Scientist: The surface this antibody Fv covers is a patch of helices and an adjoining loop on a bacterial STAS/SEC14 domain-containing protein.

The target sequence is: MYSLEETSYGYRVKLEGHLQRDDAGALLIEVRAVIRPRGAAFAVLMDLRSSRALPAETQDILRAAIVHFKTAGMERNACILDSAIAALQARRLAREAGVAAGTRTIDVSNQPDWERVALDWLVRAIDPDLN

The starting heavy and light chains are: VH: QVQLQQSGPGLVKPSGTLSLTCAVSGASIGSSDHWSWVRQSPGRGLEWIGGIYSVRFSYYSPSLKSRVTMSVDQPKNQFSLHLTSVTAADTAVYYCAREDFYSLYWGQGTLVTVSS VL: DIQLTQSPSSLSVSVGDRVTITCRASQAISDDLAWYQQKPGKAPKLLLYATDKLESGVPSRFSGSGSGTDFTLTISSLQPEDFATYYCQHSSRLIFFGGGTKVEIK

Backbone model:
Amino acid sequence: MYSLEETSYGYRVKLEGHLQRDDAGALLIEVRAVIRPRGAAFAVLMDLRSSRALPAETQDILRAAIVHFKTAGMERNACILDSAIAALQARRLAREAGVAAGTRTIDVSNQPDWERVALDWLVRAIDPDLN
Amino acid sequence: QVQLQQSGPGLVKPSGTLSLTCAVSGASIGSSDHWSWVRQSPGRGLEWIGGIYSVRFSYYSPSLKSRVTMSVDQPKNQFSLHLTSVTAADTAVYYCAREDFYSLYWGQGTLVTVSS
Amino acid sequence: DIQLTQSPSSLSVSVGDRVTITCRASQAISDDLAWYQQKPGKAPKLLLYATDKLESGVPSRFSGSGSGTDFTLTISSLQPEDFATYYCQHSSRLIFFGGGTKVEIK
């Protein structure tokens, strides 16, 4: 299960449960149809708190979606998650998609103020890794 | 510059399989661009067949979905179309294309005739 | 499922004429509408994308407009090289084409 919503800073993506190949494919088609270059750069919030482990095929398709965001003008994204393992996976995908410099992972299990921290990064470029 | 080079047989027997290949230069198939097949016939005009949006994911027109597969050969930087159970209604000029955000950039086309 | 209906299906015009071609969608669509020119024996060539954006190298006599269900391609002063068939295209989850408009010499 996934959702894609437009926000004032860009987009919010939520992944829930066991995202299968077909779910990732549907997300990629929607991202391709909806996210277009419109002038200004934008940011993305990736809500991964309800997501489970992803098969390799699903990860490959999600990487293509991340590349599409990058190409369309994504400057920053924040990955909201609840484990160190999820953070490592998110950082690996960001690196493979060429968006590592603009990607931050926020583990809600040790950051109760995660939403402010995420929005500070997405909107104001206040780097959570430096504080 | 991205260049598309089509290859494949121009004659296919009824009930057979139409198979075409598009070789890409100037870009990698695993990059941000997407790759499509479109056909054109006098009776139906232009008809999108499907696209390759990831090495592992293709999406097909609902009307052709049951007879179509597309594949990628990453080492050769090529993608292919396979259309099964062809009839005379599948006679058309087949184009491969690069698909960006809004539009298609077309190869030169291959006339495929389905005839006994 | 979106259907694109082009009108007219053909027209006979003279060099210098203003040409207007319409593309009507069966339901409201985004501004993701492209126009292509096709000459006999050739692949379609992109003219306009995103309703009104001119592709690189396309002469400024070509322009596009529209929103919702109604879109228009305009050639302000037809040139000899503009006799061709013109197609509209909408791209979203699927790709849809209009039936074409053949622009012929009078």
């Amino acid at each position: 299960m996934y959702s894609l919503e437009e926000t004032s800073y860009g987009y919010r993506v939520k992944l829930e449960g066991h995202l299968q190949r077909d779910d990732a494919g549907a997300l990629l088609i929607e991202v391709r149809a909806v996210i277009r270059p419109r002038g200004a750069a934008f940011a993305v919030l990736m809500d991964l708190r309800s997501s489970r482990a992803l098969p390799a095929e699903t990860q490959d398709i999600l990487r293509a979606a991340i590349v599409h965001f990058k190409t369309a003008g994504m400057e920053r994204n924040a990955c909201i998650l609840d484990s160190a393992i999820a953070a490592l996976q998110a950082r690996r995908l960001a690196r493979e998609a060429g968006v590592a410099a603009g990607t931050r992972t926020i583990d809600v299990s040790n950051q109760p103020d995660w939403e402010r921290v995420a929005l500070d990064w997405l909107v104001r470029a206040i780097d959570p890794d430096l504080n | 510059q991205v260049q598309l080079q089509q290859s494949g047989p121009g004659l296919v027997k009824p009930s057979g399989t139409l198979s075409l290949t598009c070789a890409v230069s100037g870009a990698s198939i695993g990059s941000s661009d997407h790759w499509s097949w479109v056909r054109q016939s006098p009776g139906r005009g232009l008809e999108w067949i499907g696209g390759i949006y990831s090495v592992r994911f293709s999406y097909y027109s609902p009307s052709l979905k049951s007879r179509v597969t597309m594949s990628v050969d990453q080492p050769k930087n090529q993608f292919s179309l396979h259309l099964t159970s062809v009839t005379a209604a599948d006679t058309a000029v087949y184009y491969c294309a690069r698909e960006d955000f809004y539009s298609l950039y077309w190869g030169q086309g291959t006339l495929v005739t389905v005839s006994s | 499922d979106i259907q694109l209906t082009q009108s007219p299906s053909s027209l006979s015009v003279s060099v210098g004429d203003r040409v207007t071609i319409t593309c009507r969608a069966s339901q409201a669509i985004s501004d993701d509408l492209a126009w292509y020119q096709q000459k006999p024996g050739k692949a379609p060539k992109l003219l306009l994308y995103a309703t009104d954006k001119l592709e690189s190298g396309v002469p400024s006599r070509f322009s596009g407009s529209g929103s919702g269900t109604d879109f228009t391609l305009t050639i302000s002063s037809l040139q000899p090289e503009d006799f061709a068939t013109y197609y509209c295209q909408h791209s979203s989850r699927l790709i849809f084409f209009g039936g074409g408009t053949k622009v012929e010499i009078k």

Colleague: The structures and outcomes here are computed, so each verdict comes from a prediction and not an assay. Binder residues are marked heavy or light and numbered sequentially along each chain; unmarked residues are the target's. Each variant is compared with the template, the best design so far.

Scientist: Gain, loss or no change from heavy Y59S, E99F and Y102F with light S92T?

Colleague: A large predicted loss. In the template, heavy Y59 rests on I29, and in CDR-H3, heavy E99 forms a salt bridge with R32 while heavy Y102 lies against R36. Light S92 makes a backbone hydrogen bond to R32. The variant has no reliable pose, so I can't single out a cause.

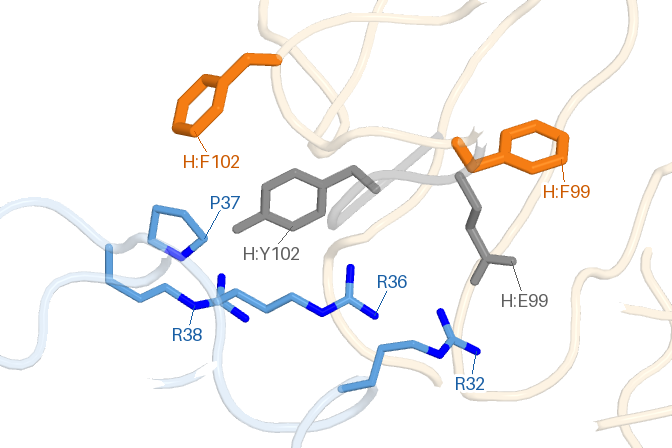
Heavy Y102F and E99F overlaid on the template's pose near R32 and R36, with old side chains gray, new ones orange and target residues blue. The close-ups each come from a single predicted structure, whose polar contacts are dashed; the text follows the consensus of the predictions, so the two can differ.

Scientist: Is the variant with heavy Y102F and light D32G and S92D worse at binding than the template?

Colleague: Yes, it is predicted to be far worse, with no dependable pose. Light D32, in CDR-L1, pairs with R36, and glycine has no charge to offer that arginine, which may contribute.

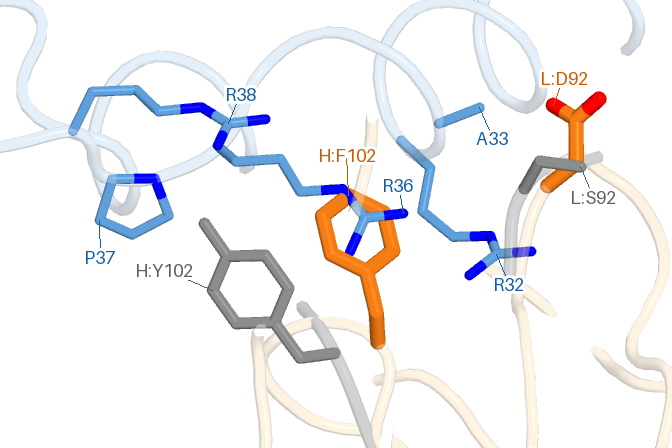
Heavy Y102F and light S92D overlaid on the template's pose near R32 and R36.

Scientist: Would you expect heavy S32D, S54E and F57V with light D31W to loosen the hold?

Colleague: Yes, greatly, and the model can't place this variant confidently. Heavy S32 and S54 skim the helix carrying D60, A64 and V67, where new acids may be unwelcome. Valine also removes the heavy F57 ring from G25, I29 and I61, and tryptophan can't keep light D31's salt bridge to R38.

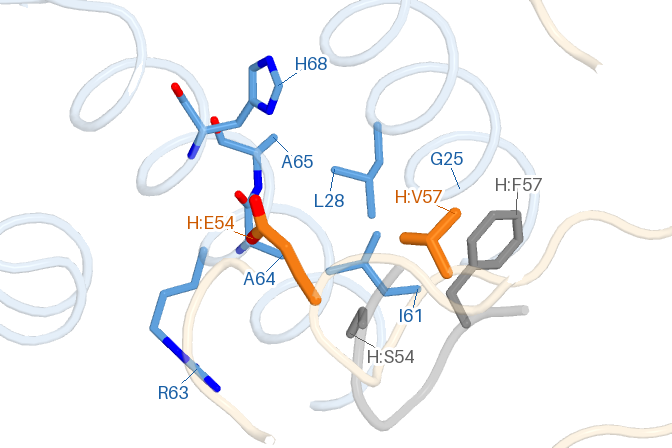
Heavy F57V and S54E overlaid on the template's pose near G25, I61 and A64.

Scientist: Is it true that heavy F57Y and E99W with light R93K bind more poorly?

Colleague: Yes, much more poorly in the prediction, and no convincing pose emerges. Two replacements are conservative, while the third swaps R32's acidic partner for a bulky ring. Crowding there is my guess.

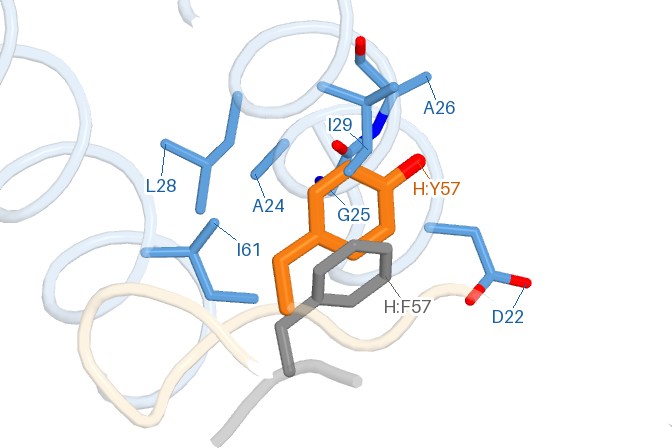
Heavy F57Y overlaid on the template's pose near G25, I29 and I61.

Scientist: How would heavy S54N and E99D change engagement with the target?

Colleague: They weaken predicted engagement sharply, leaving the pose uncertain. Aspartate keeps the charge but has less reach toward R32, and asparagine adds bulk near D60 and A64. Either could be responsible.

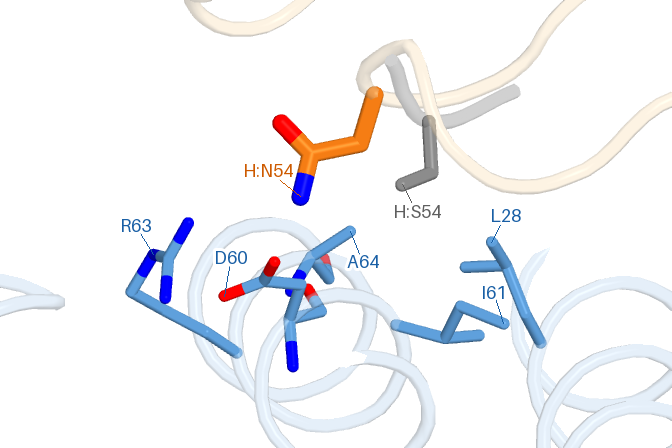
Heavy S54N overlaid on the template's pose near D60, I61 and A64.

Scientist: Gain or loss from heavy F57Y and Y59A with light R93K?

Colleague: A predicted loss. Heavy Y57 keeps the phenylalanine's contacts, and light K93 reaches E30 as well as I29. But heavy A59 only grazes I29, and heavy F101 loses A72. Uncovering the hydrophobic I29 seems the likeliest cost.

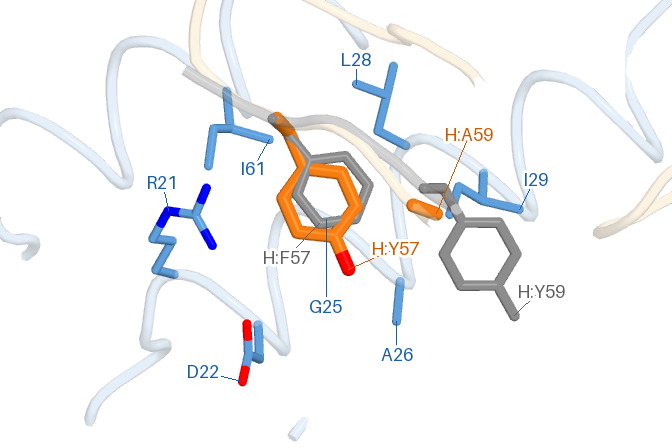
Heavy F57Y and Y59A beside G25, I29 and I61.

Scientist: Is the variant with heavy S31I and S32A and light R93K worse than the template?

Colleague: No, it's predicted to be better, and it becomes the template. In CDR-H1, heavy S31 had no lasting contact, whereas isoleucine lies against D60, R63 and A64. Heavy A32 settles on V67, which serine only brushed. Light K93 adds E30 and a backbone hydrogen bond to R32, and heavy S54 bonds to the D60 backbone, though heavy F57 loses I61. Nonpolar side chains plausibly suit that helix face, but the three replacements share the credit.

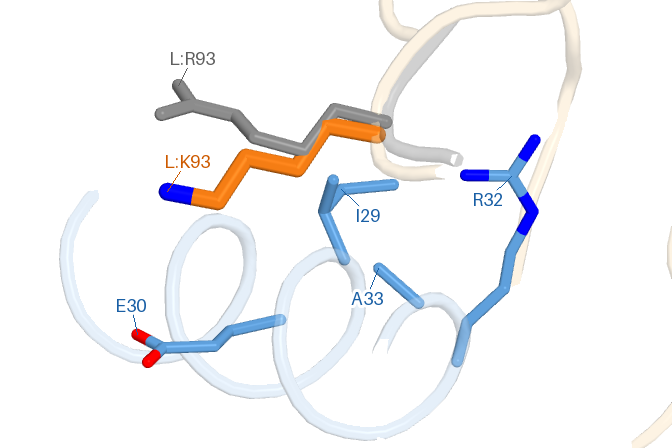
Light R93K beside I29, E30 and R32.

Scientist: Would heavy Y53F, F101Y and Y102K with light S92D loosen the hold?

Colleague: Yes, the modelled hold is far looser. Heavy Y101 keeps P37 and T71 but loses H68 and A72, perhaps because its hydroxyl fits badly there. Heavy K102 abandons the tyrosine's contacts with R36 and P37 for backbone bonds to R32, A33 and I35. Heavy F53 loses a hydrogen bond to R32, while light D92 keeps its backbone bond.

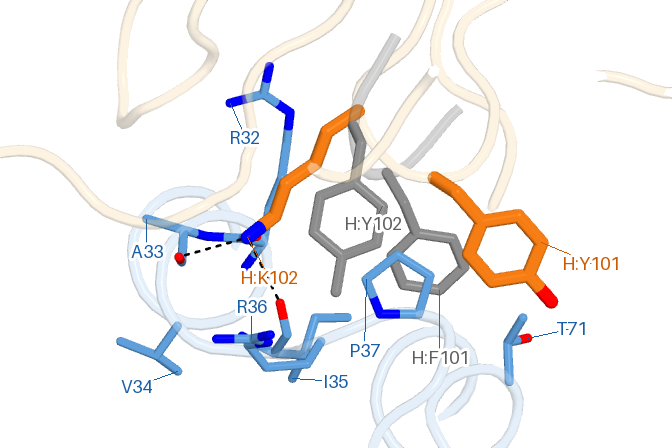
Heavy F101Y and Y102K among R36, P37 and T71.

Scientist: Do heavy R56K, F57Y, E99W and Y102L give poorer binding?

Colleague: Yes, far poorer by prediction, without a trustworthy pose. Heavy R56 pairs with D60, which lysine could in principle also do. I'm more suspicious of the tryptophan beside R32, and of the leucine, which can't repeat heavy Y102's hydrogen bond to the P37 backbone.

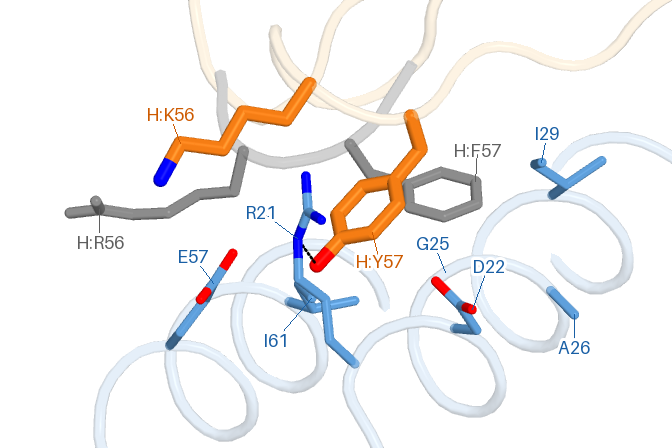
Heavy F57Y and R56K near R21, G25 and I29.

Scientist: How would heavy F57N and Y102R change engagement?

Colleague: They weaken it greatly in the model, which finds no settled pose. Two aromatic contacts are given up: asparagine is a poor cover for G25 and I29, and arginine brings positive charge toward R32 and R36.

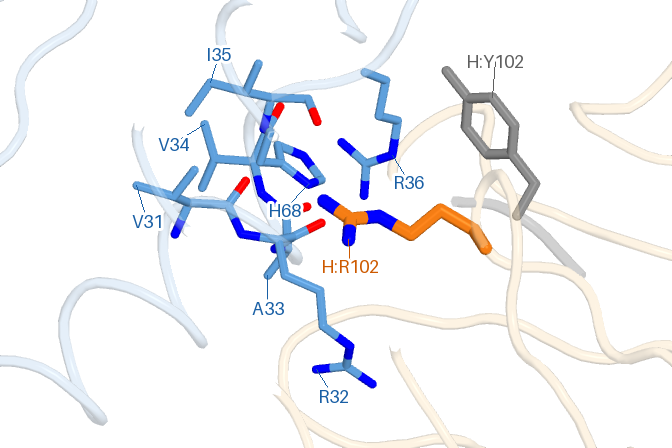
Heavy Y102R overlaid on the template's pose near R32, I35 and R36.

Scientist: Gain, loss or no change from heavy H34N, Y53F and F57Y with light T51A?

Colleague: A predicted gain, and all four are carried forward. Heavy Y57 reaches I61 as well as G25 and I29, and light D32 gains a salt bridge to R38. Yet heavy N34 touches R32 less than histidine did, heavy F53 loses L28 and its hydrogen bond to R32, and light position 51 stays clear of the target. The contacts don't fully explain the gain. Heavy F57Y and Y53F both appeared in losing variants, so a group's result says little about each member.

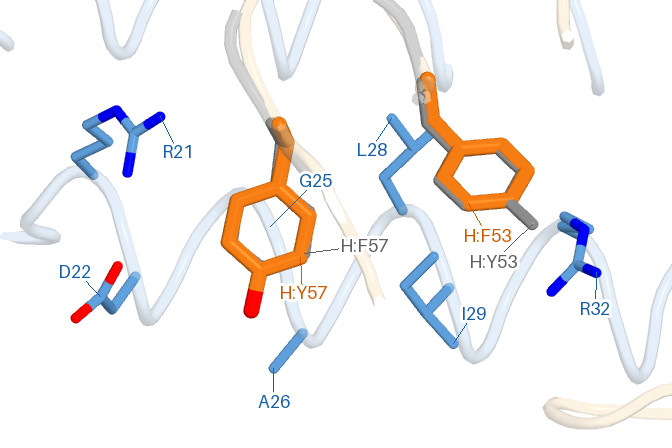
Heavy F57Y and Y53F beside G25, I29 and R32.

Scientist: Is the variant with heavy R56G, Y57H and F101G worse at binding?

Colleague: Yes, it's predicted to be worse. Heavy F101 spans R36, P37, H68, T71 and A72, bridging loop and helix, while glycine keeps only a faint touch on P37. Heavy G56 gives up the D60 salt bridge and heavy H57 loses I61. New contacts from heavy Y59 to R32 apparently don't compensate.

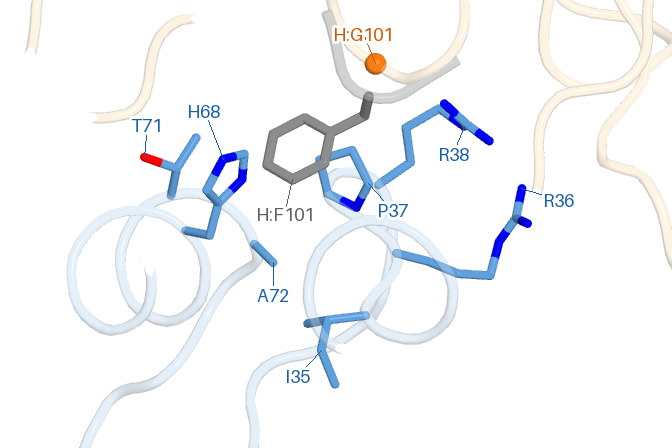
Heavy F101G beside R36, P37, H68 and T71.

Scientist: Would you expect heavy I31V and E99D with light S92W and K93D to loosen the hold?

Colleague: Yes, the computed hold is much looser and the pose unreliable. Light K93 lies against E30, so aspartate there could repel it. Tryptophan may crowd the spot where light S92 bonds to R32, and both heavy replacements shorten side chains that touch the target, at R63 and R32.

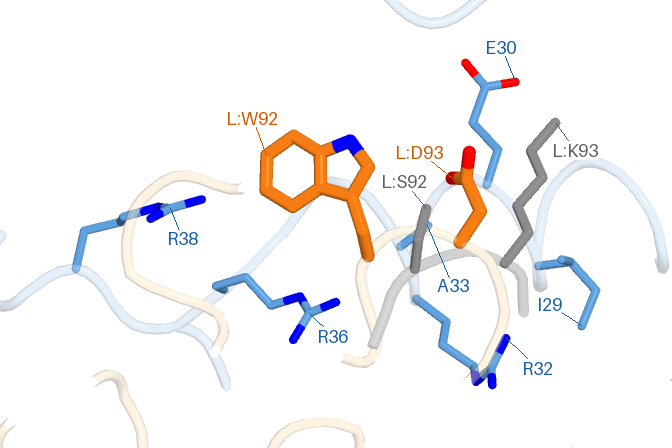
Light K93D and S92W overlaid on the template's pose near I29, E30 and R32.

Scientist: Is it true that heavy N34S, F101R and Y102V bind more poorly?

Colleague: Yes, predicted binding is far poorer. Heavy R101 keeps only P37 of the phenylalanine's partners, and heavy V102 keeps R36 but loses P37. Heavy S34 gains a hydrogen bond to R32, while light S92 loses its own. Stripping both rings from CDR-H3 probably does most of the damage.

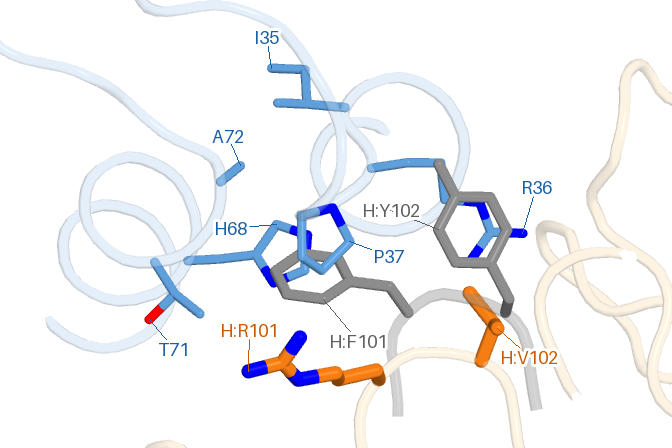
Heavy F101R and Y102V beside R36, P37 and H68.

Scientist: How would heavy Y57L and light S92I change engagement?

Colleague: They weaken predicted engagement severely, and no clear pose remains. Leucine is hydrophobic but lacks a flat face to lay over G25, and branched isoleucine may disturb the CDR-L3 backbone bond to R32.

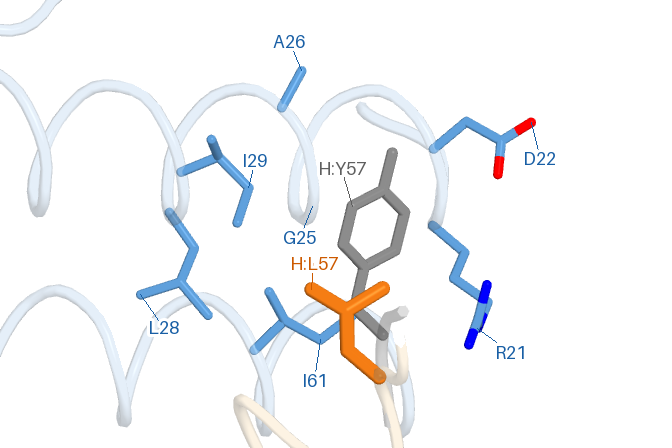
Heavy Y57L near G25, I29 and I61.

Scientist: Gain or loss from heavy Y57S with light K93I and I95L?

Colleague: A large predicted loss, with the pose in doubt. Serine is probably too small to cover G25, I29 and I61, and isoleucine removes the positive charge beside E30. Light I95 only skims R32, so its part is unclear.

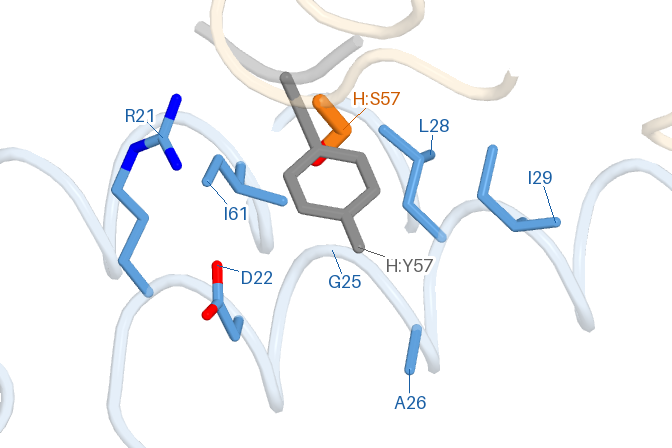
Heavy Y57S overlaid on the template's pose near G25, I29 and I61.

Scientist: Is the variant with heavy R56G and E99L worse than the template?

Colleague: No, it's predicted to be better, and both replacements are kept. The salt bridges to D60 and R32 go, as do the hydrogen bonds from heavy S54 to D60 and light K93 to R32. However, heavy L99 still lies against R32, heavy I31 gains V67, and heavy A32 gains A64 and H68. Perhaps CDR-H1 seats more closely, while leucine suits the arginine's hydrocarbon stem without the bulk of a ring. Neither replacement is tested alone.

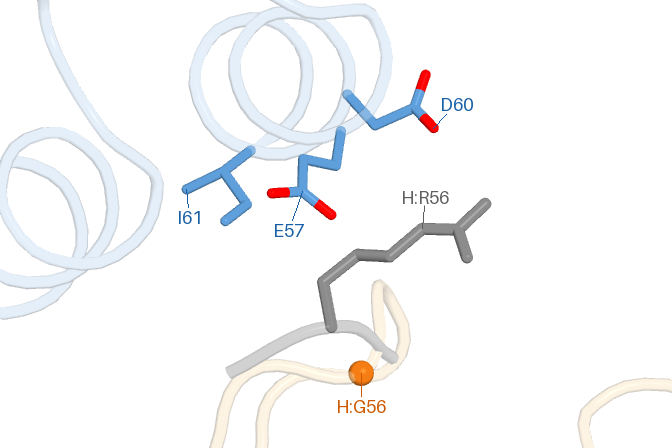
Heavy R56G near E57, D60 and I61.

Scientist: Which design is best overall?

Colleague: That one, with a confidently modelled interface and far better predicted binding than the start. It carries heavy S31I, S32A, H34N, Y53F, R56G, F57Y and E99L, and light T51A and R93K.

Its sequences are: VH: QVQLQQSGPGLVKPSGTLSLTCAVSGASIGIADNWSWVRQSPGRGLEWIGGIFSVGYSYYSPSLKSRVTMSVDQPKNQFSLHLTSVTAADTAVYYCARLDFYSLYWGQGTLVTVSS VL: DIQLTQSPSSLSVSVGDRVTITCRASQAISDDLAWYQQKPGKAPKLLLYAADKLESGVPSRFSGSGSGTDFTLTISSLQPEDFATYYCQHSSKLIFFGGGTKVEIK

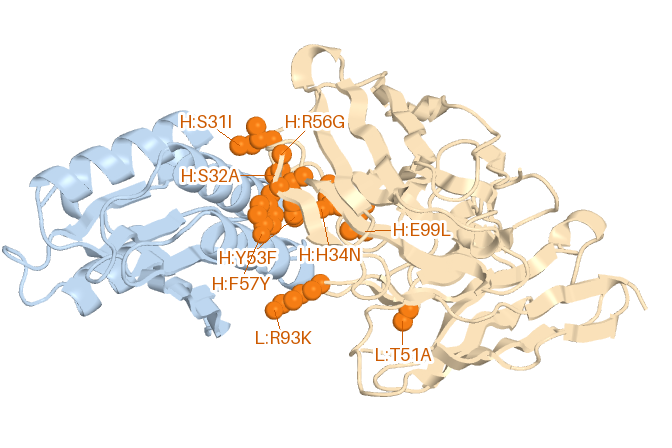
The whole final complex, with the target pale blue, the binder pale orange and side chains that differ from the start as orange spheres.

Scientist: What does this target want from a binder?

Colleague: The predictions favor nonpolar side chains at heavy 31 and 32 against A64 and V67, and aromatic rings at heavy 53, 57 and 59 around I29, with heavy Y57 also hydrogen bonding to D22. They favor heavy F101 between P37 and H68, heavy Y102 along R36, and leucine at heavy 99 against R32. On the light chain, they favor acids at 31 and 32 for R36 and R38, serine at 92, and lysine at 93 beside E30.

Since the replacements come in groups, the warnings are inferences. Every variant that replaces heavy F101, heavy Y102 or light S92 is predicted to lose, as is every one with a non-aromatic residue at heavy 57, or an aromatic or aspartate at heavy 99. The heavy chain's salt bridges look expendable, so the predictions favor protecting its close packing first.